Antibody substitutions against a GYD domain-containing protein

The starting design is an antibody Fv modelled against a GYD domain-containing protein from Nitrososphaerota, where it sits across a helix and a neighbouring strand. All structures and outcomes here are computed, with nothing measured in a lab.

Target sequence: MSSSHKLFGIFAIHSPESCPLNNAKSKEVFKEIHNKLQSNAVKYGVQEINGFYMSVLEHEWVILVKSNSAHDIEQLCIESGISSFNTVKIVPLTDYHDVLNRINQNQ

Starting design: VH: EVKLVESGGDLVKPGGSLKLSCAASGFTFSEKFMSWVRQTPDKRLEWVATILQNNDDIYYPDSVKGRFTISRDNAKNTLYLQIDSLKSEDTAIYFCARHGDLTVIGYWGQGTSVTVSS VL: DIVMTQSPATLSVTPGDRVSLSCRASQTITNWLHWYQQKSHESPRLLIKFADELLSGIPSRFSGSGSGSDFTLSINSVEPEDVGVYYCQNDQKMSYTFGGGTKLEIK

Predicted structure:
Amino acid sequence: MSSSHKLFGIFAIHSPESCPLNNAKSKEVFKEIHNKLQSNAVKYGVQEINGFYMSVLEHEWVILVKSNSAHDIEQLCIESGISSFNTVKIVPLTDYHDVLNRINQNQ
Amino acid sequence: EVKLVESGGDLVKPGGSLKLSCAASGFTFSEKFMSWVRQTPDKRLEWVATILQNNDDIYYPDSVKGRFTISRDNAKNTLYLQIDSLKSEDTAIYFCARHGDLTVIGYWGQGTSVTVSS
Amino acid sequence: DIVMTQSPATLSVTPGDRVSLSCRASQTITNWLHWYQQKSHESPRLLIKFADELLSGIPSRFSGSGSGSDFTLSINSVEPEDVGVYYCQNDQKMSYTFGGGTKLEIK
């Protein structure tokens, strides 16, 4: 198997007071975020954006990206405005079947 | 179903100009990156231009920079390529292409033929 | 510019053969490598993205491998419909370069 860019989860959490539904400044950032995320992903060598989901009541965003550098993803979040009102975690993710295959080969 | 239909290819003389069009349907055009790629008579593929969601983010190879202008009209679901100062080496089939992923060119039209000949 | 070199230029095979098509980059491109198939009188079709990710709807007899600068497209049992030209393509840093192609034909 060739080495490839890996899946990361971007977990972004904001307060109710900073939520785009309740905050004019955050709302302006939110309106631009899709386009900025796409163009900045290209700028920072992110290969794919595999999903962009929100839990409205939990005030949490989940963005799935394929990249080989957490530093690149950090820049993506800063330049796209995600971190202007969110606390952000960048977490490497492994597919279930890849983990299952490792488990089965250790038996 | 994604459809990309190129038009505007013609026989032109060196130094002339030509404008190619690509009508897009079957997807949200304004959300997708688009490219032009040409195929020369020897079957080599050559990237010509890429445009992101709007007319502000555009990329060209050095070989065509200054002569080629890519643009898009999102209200008409149409991609354009203006080719100026045509040279014989611009003879090719020009493909309109939609990206499937960010940089990845995924879907290609049927192409339109440009011939530059004295 | 990154030069993509494909070999062989032409490959003549019998249906059922396993074949491998080579693509080499002049410098490392990690896995920013994609494979296209072009049948006679058709436009190119994306087969494999990021070196080893097979597109939906592409037969499982196709596979890709490699990373860095050496890449391989494999067809584990060639069928007559596979006749055509195969191109590798680099898109690292929004600079697109194609290999010269490998023509696959049936004896």

Binder residues carry the prefix H: for the heavy chain or L: for the light chain, and residues without a prefix belong to the target. Numbering is sequential along each chain.

On the target's helix, H:F33 rests against Q38 and V42, H:L52 against S39, H:Q53 against Q38 and L:M94 against V42. H:L102 spans helix and strand. Along the strand, H:D101, L:K49, L:F50 and L:E53 surround E48, while L:N31 and L:W32 meet Q47. Each trial alters the best design so far, called the current lead.

1. Rank H:L102I against the starting design: which is predicted to bind more strongly? The starting design, by a wide margin. In CDR-H3, the leucine contacts Q38 and A41 on the helix and Q47, E48 and I49 on the strand. With isoleucine, the antibody cannot be placed reliably, so there are no new contacts to compare. Isoleucine is the same size but branches closer to the backbone, which may spoil the fit. Leucine stays.

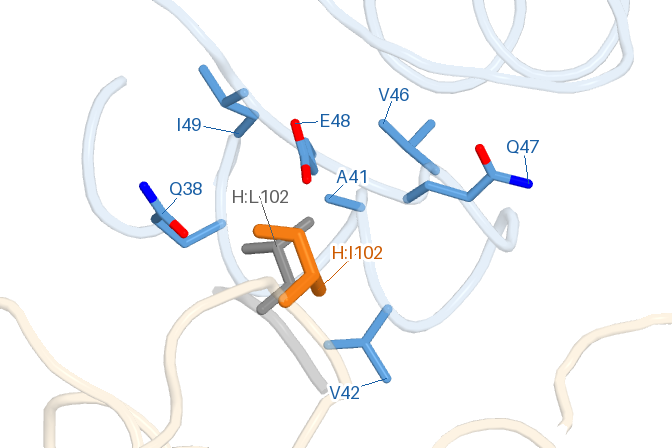
H:L102I beside target Q38, A41, Q47, E48 and I49, with the old side chain gray, the new one orange and target residues blue. Throughout, dashed lines are the polar contacts of just the one model drawn; some don't hold up in repeat predictions, and the text doesn't count them.

2. If L:D52G is made, would you expect a stronger or weaker binder? Weaker, by prediction. This CDR-L2 aspartate only grazes M1 and S2 at the target's N-terminus, and glycine makes no lasting contact. Elsewhere, H:L102 gains contact with V46 and H:T103 with V42. The contacts do not explain the loss, though glycine may loosen the loop. The substitution is dropped.

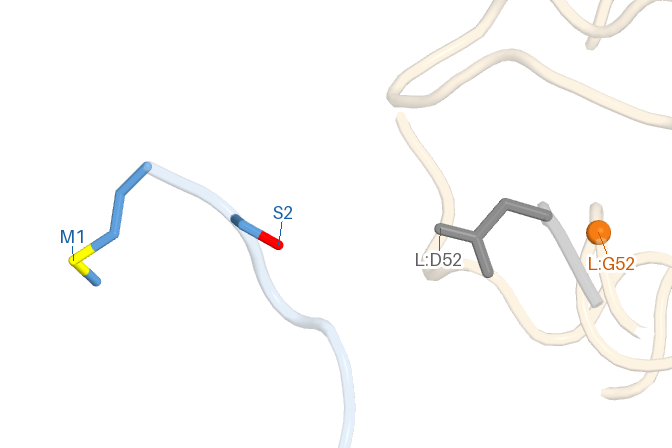
L:D52G with target M1 and S2.

3. Is the L:F50L variant predicted to bind more tightly than the current lead? No; predicted binding is weaker. Both side chains lie against Q47 and E48 from CDR-L2, and the variant adds a contact between H:T103 and V42. Since position 50 keeps its partners, the likely difference is that a flat aromatic ring covers this stretch of strand better than a branched aliphatic group. The lead is unchanged.

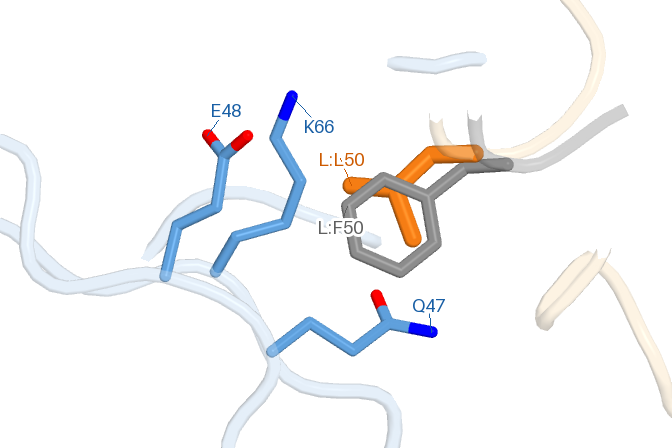
L:F50L with target Q47, E48 and K66.

4. Set H:E31Y against the current lead: which is expected to bind more strongly? Neither; they look equivalent. The CDR-H1 glutamate only brushes Q38, whereas tyrosine settles against the target's histidine H34, and H:L102 picks up V46. These added contacts apparently contribute little overall, and the glutamate is retained.

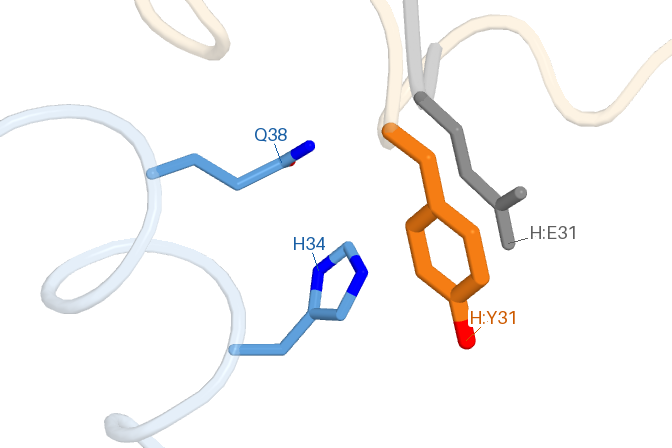
H:E31Y with target H34 and Q38.

5. If L:F50W is made, would you call the result a stronger or weaker binder? Stronger, as computed. Tryptophan keeps the CDR-L2 contacts with Q47 and E48, reaches the target's H5 and forms a hydrogen bond to E48. Its indole offers a broader aromatic face and an NH donor that phenylalanine lacks, which plausibly suits a site beside a glutamate. L:F50W is carried forward.

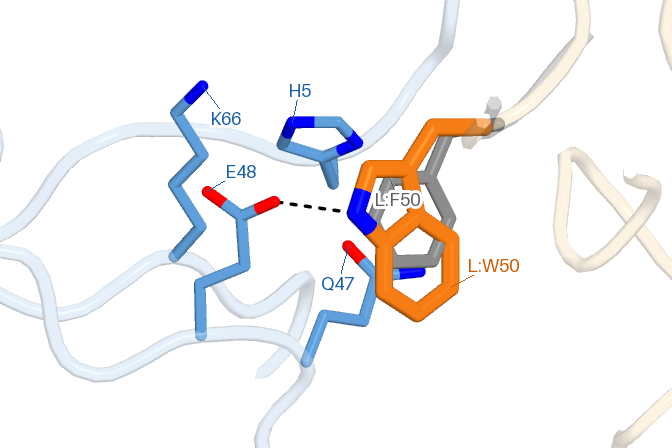
L:F50W with target H5, Q47, E48 and K66.

6. Does the H:F33Y variant bind more tightly than the current lead in the prediction? No; its predicted binding is far weaker. The CDR-H1 phenylalanine lies on Q38 and V42, but the tyrosine variant yields no trustworthy arrangement on the target. The only chemical addition is a hydroxyl, which may crowd the helix or be buried without a partner. That remains a guess, and phenylalanine is kept.

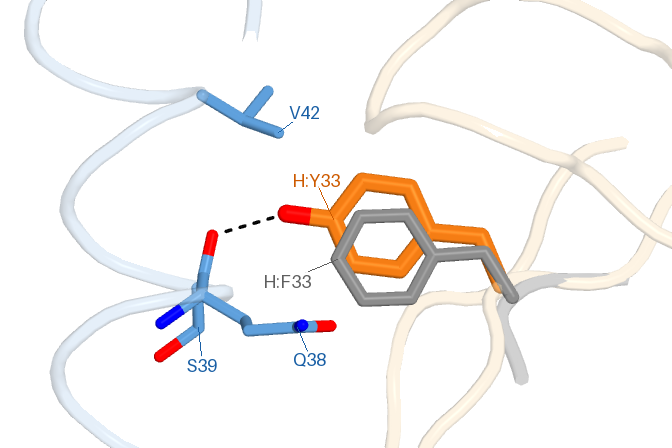
H:F33Y with target Q38, S39 and V42.

7. Rank H:Q53M against the current lead: which has the stronger predicted binding? The variant appears stronger. In CDR-H2, glutamine touches Q38 and hydrogen-bonds to it. Methionine gives up that bond but stretches along H34, N35 and Q38. Wider coverage of the helix by a flexible, nonpolar side chain seems to outweigh the lost polar interaction. The current lead becomes H:Q53M/L:F50W.

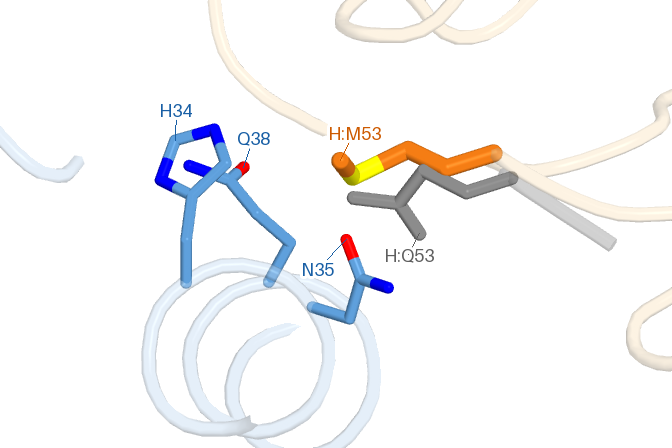
H:Q53M with target H34, N35 and Q38.

8. Would L:E53N give a stronger or weaker binder? A weaker one is predicted. This CDR-L2 glutamate sits near the similarly charged E48, but it also forms a salt bridge with K66 and a hydrogen bond to H5. Asparagine removes the repulsion along with both attractions, and only skims H5. Meanwhile H:L102 loses Q38 and gains V46. The attractions are probably worth more than the repulsion costs, and glutamate stays.

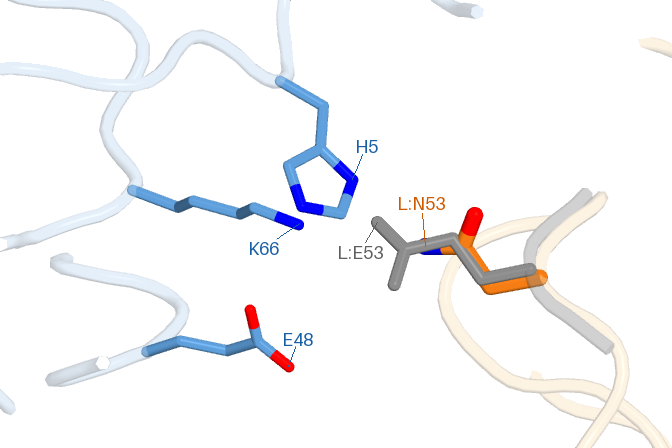
L:E53N with target H5, E48 and K66.

9. Is H:L102V expected to hold the target more tightly than the current lead does? No; computed binding is weaker. Valine keeps A41, Q47 and E48 and adds V42, which H:L52 also picks up, but it loses leucine's contacts with Q38 and I49. It seems too short to span the site from CDR-H3. Like isoleucine, it also branches next to the backbone, so shape may matter as well as reach. Leucine is retained.

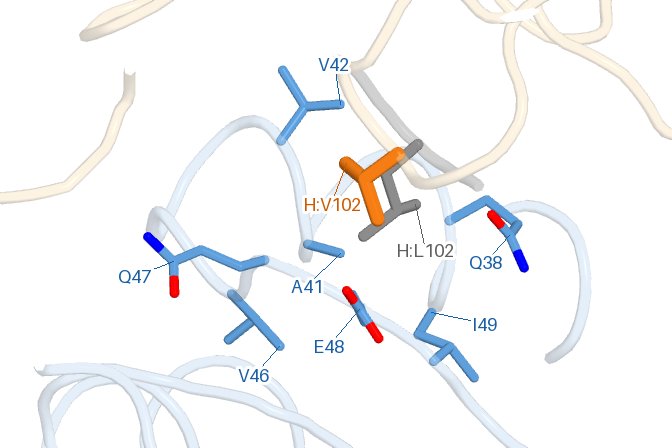
H:L102V with target Q38, A41, V42, Q47, E48 and I49.

10. Between L:D52Q and the current lead, which is predicted to bind more strongly? The lead, by a long way. In the lead, this CDR-L2 aspartate rests against S3, while glutamine finds no stable partner. The hydrogen bond from neighbouring L:E53 to H5 also disappears, although H:L102 gains V46. Taken with the glycine result, this suggests that a short acidic side chain helps arrange the loop near the target's N-terminus, though the contacts hardly account for so large a drop. Aspartate stays.

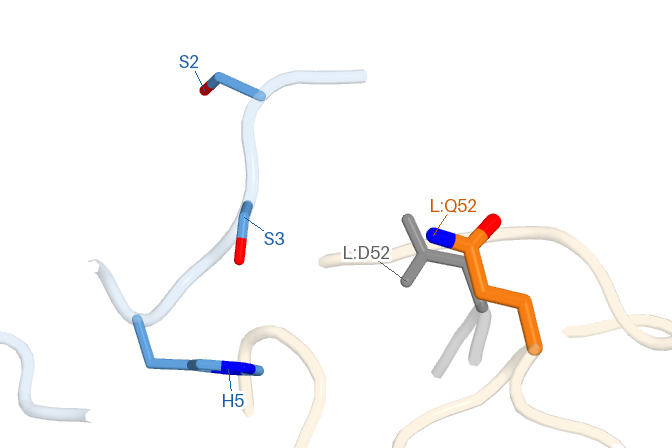
L:D52Q with target S2, S3 and H5.

11. If H:F33P is made, is the result a stronger or weaker binder? Much weaker, by prediction. Proline keeps neither of phenylalanine's contacts with Q38 and V42, and H:M53 loses touch with N35. Proline removes the aromatic surface and restricts the backbone, possibly disturbing CDR-H1 and its neighbours. Together with the tyrosine result, this points to a close fit for phenylalanine, which remains in the lead.

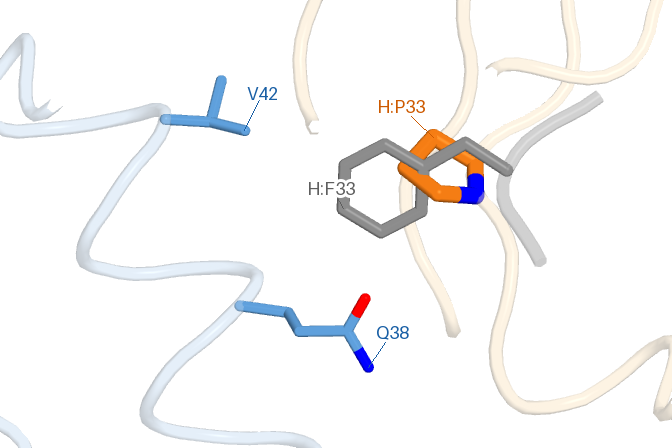
H:F33P with target Q38 and V42.

12. Does the reversion L:W50F bind more tightly than the current lead, as modelled? No; modelled binding is weaker. Phenylalanine still lies against Q47 and E48 but cannot make tryptophan's hydrogen bond to E48, and a new contact between H:L102 and V46 does not compensate. This agrees with trial 5, although the comparison cannot separate the value of the bond from that of the larger ring. Tryptophan is kept.

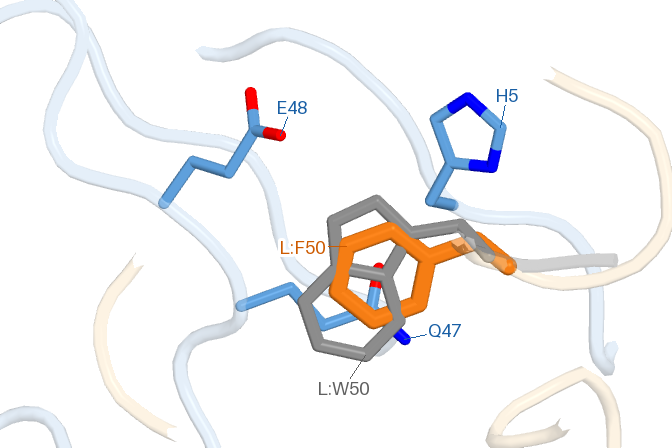
L:W50F with target H5, Q47 and E48.

13. Rank L:N31L against the current lead: which is computed to bind more strongly? The current lead. Its CDR-L1 asparagine hydrogen-bonds to Q47 and N68. Leucine is similar in size but has no polar group, and it lies against S3 and S4 instead, while H:L102 gains V46. The new packing appears to be a poor exchange for the amide's bonds, and asparagine stays.

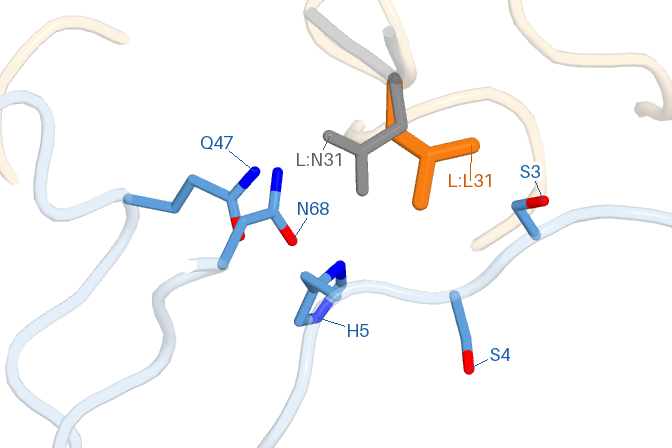
L:N31L with target S3, S4, Q47 and N68.

14. With H:D101N, would you expect a stronger or weaker binder? Stronger, according to the prediction. The CDR-H3 aspartate hydrogen-bonds to the backbone of I49 and touches E48, bringing two negative charges together. Asparagine preserves both contacts without the charge, so relief of repulsion is the likely cause. H:L52 also gains V42, and L:T30 forms a hydrogen bond to N68. Unlike L:E53N, this substitution sacrifices no salt bridge with the target. It joins the lead.

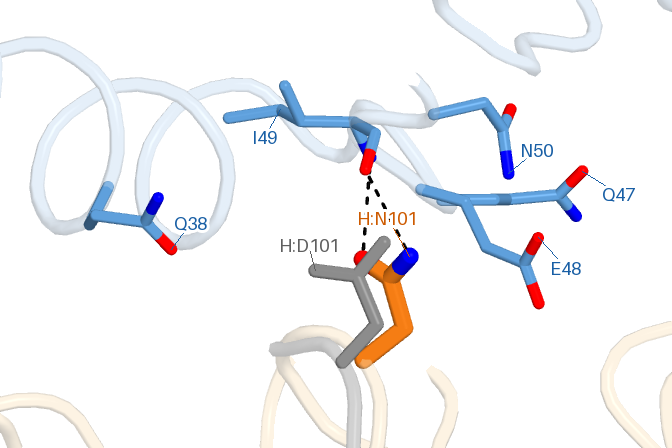
H:D101N with target Q38, Q47, E48, I49 and N50.

15. Is the L:T30N variant predicted to bind more tightly than the current lead? No; predicted binding is essentially unchanged. The CDR-L1 threonine hydrogen-bonds to N68, which asparagine scarcely reaches. However, L:W32 takes up a hydrogen bond to N68 and L:D52 gains contact with S3, perhaps offsetting the loss. Threonine is retained.

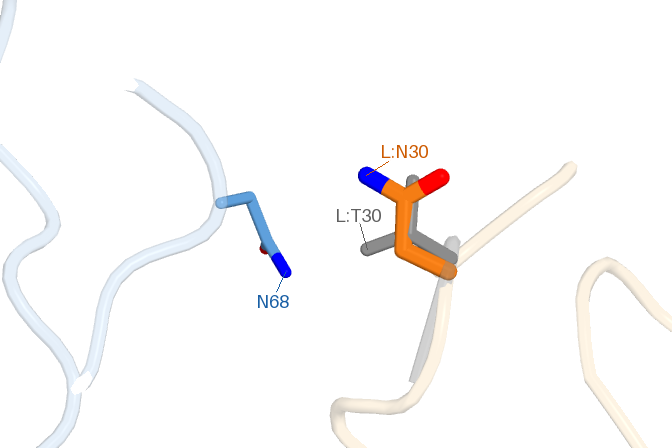
L:T30N with target N68.

The best design overall is H:Q53M/H:D101N/L:F50W. Its predicted binding is far stronger than that of the starting design, and its interface is modelled with confidence.

Final design: VH: EVKLVESGGDLVKPGGSLKLSCAASGFTFSEKFMSWVRQTPDKRLEWVATILMNNDDIYYPDSVKGRFTISRDNAKNTLYLQIDSLKSEDTAIYFCARHGNLTVIGYWGQGTSVTVSS VL: DIVMTQSPATLSVTPGDRVSLSCRASQTITNWLHWYQQKSHESPRLLIKWADELLSGIPSRFSGSGSGSDFTLSINSVEPEDVGVYYCQNDQKMSYTFGGGTKLEIK

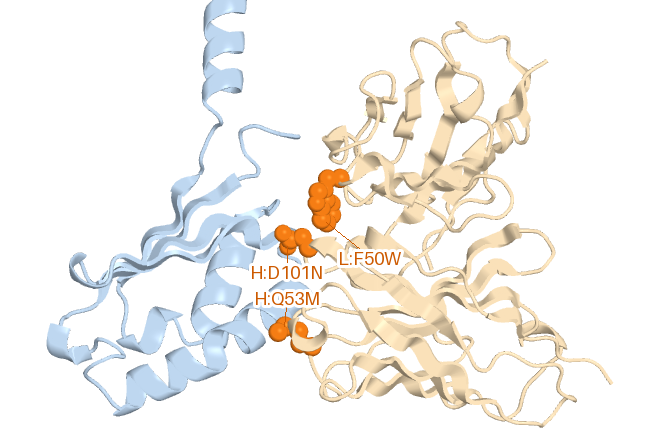
The whole final complex, with the target pale blue, the binder pale orange and the side chains of H:Q53M/H:D101N/L:F50W as orange spheres.

On this target's helix, the predictions favor well-fitted nonpolar side chains: phenylalanine at H:33 against Q38 and V42, methionine at H:53 along N35 and Q38, and leucine at H:102 bridging to the strand from Q47 to I49. Around the strand, they favor specific polar partners: tryptophan at L:50 to cover and hydrogen-bond to E48, neutral asparagine at H:101 for the I49 backbone, asparagine at L:31 for Q47 and N68, and glutamate at L:53 for K66. The salt bridge from L:K49 to E48 is present in both starting and final designs, but is untested.

The predictions argue against isoleucine or valine at H:102, tyrosine or proline at H:33, smaller side chains at L:50, leucine at L:31, and replacing L:D52 with glycine or glutamine despite its sparse contacts. Removing a negative charge near E48 is favored where the residue's other interactions survive, and disfavored where a salt bridge and a hydrogen bond go with it.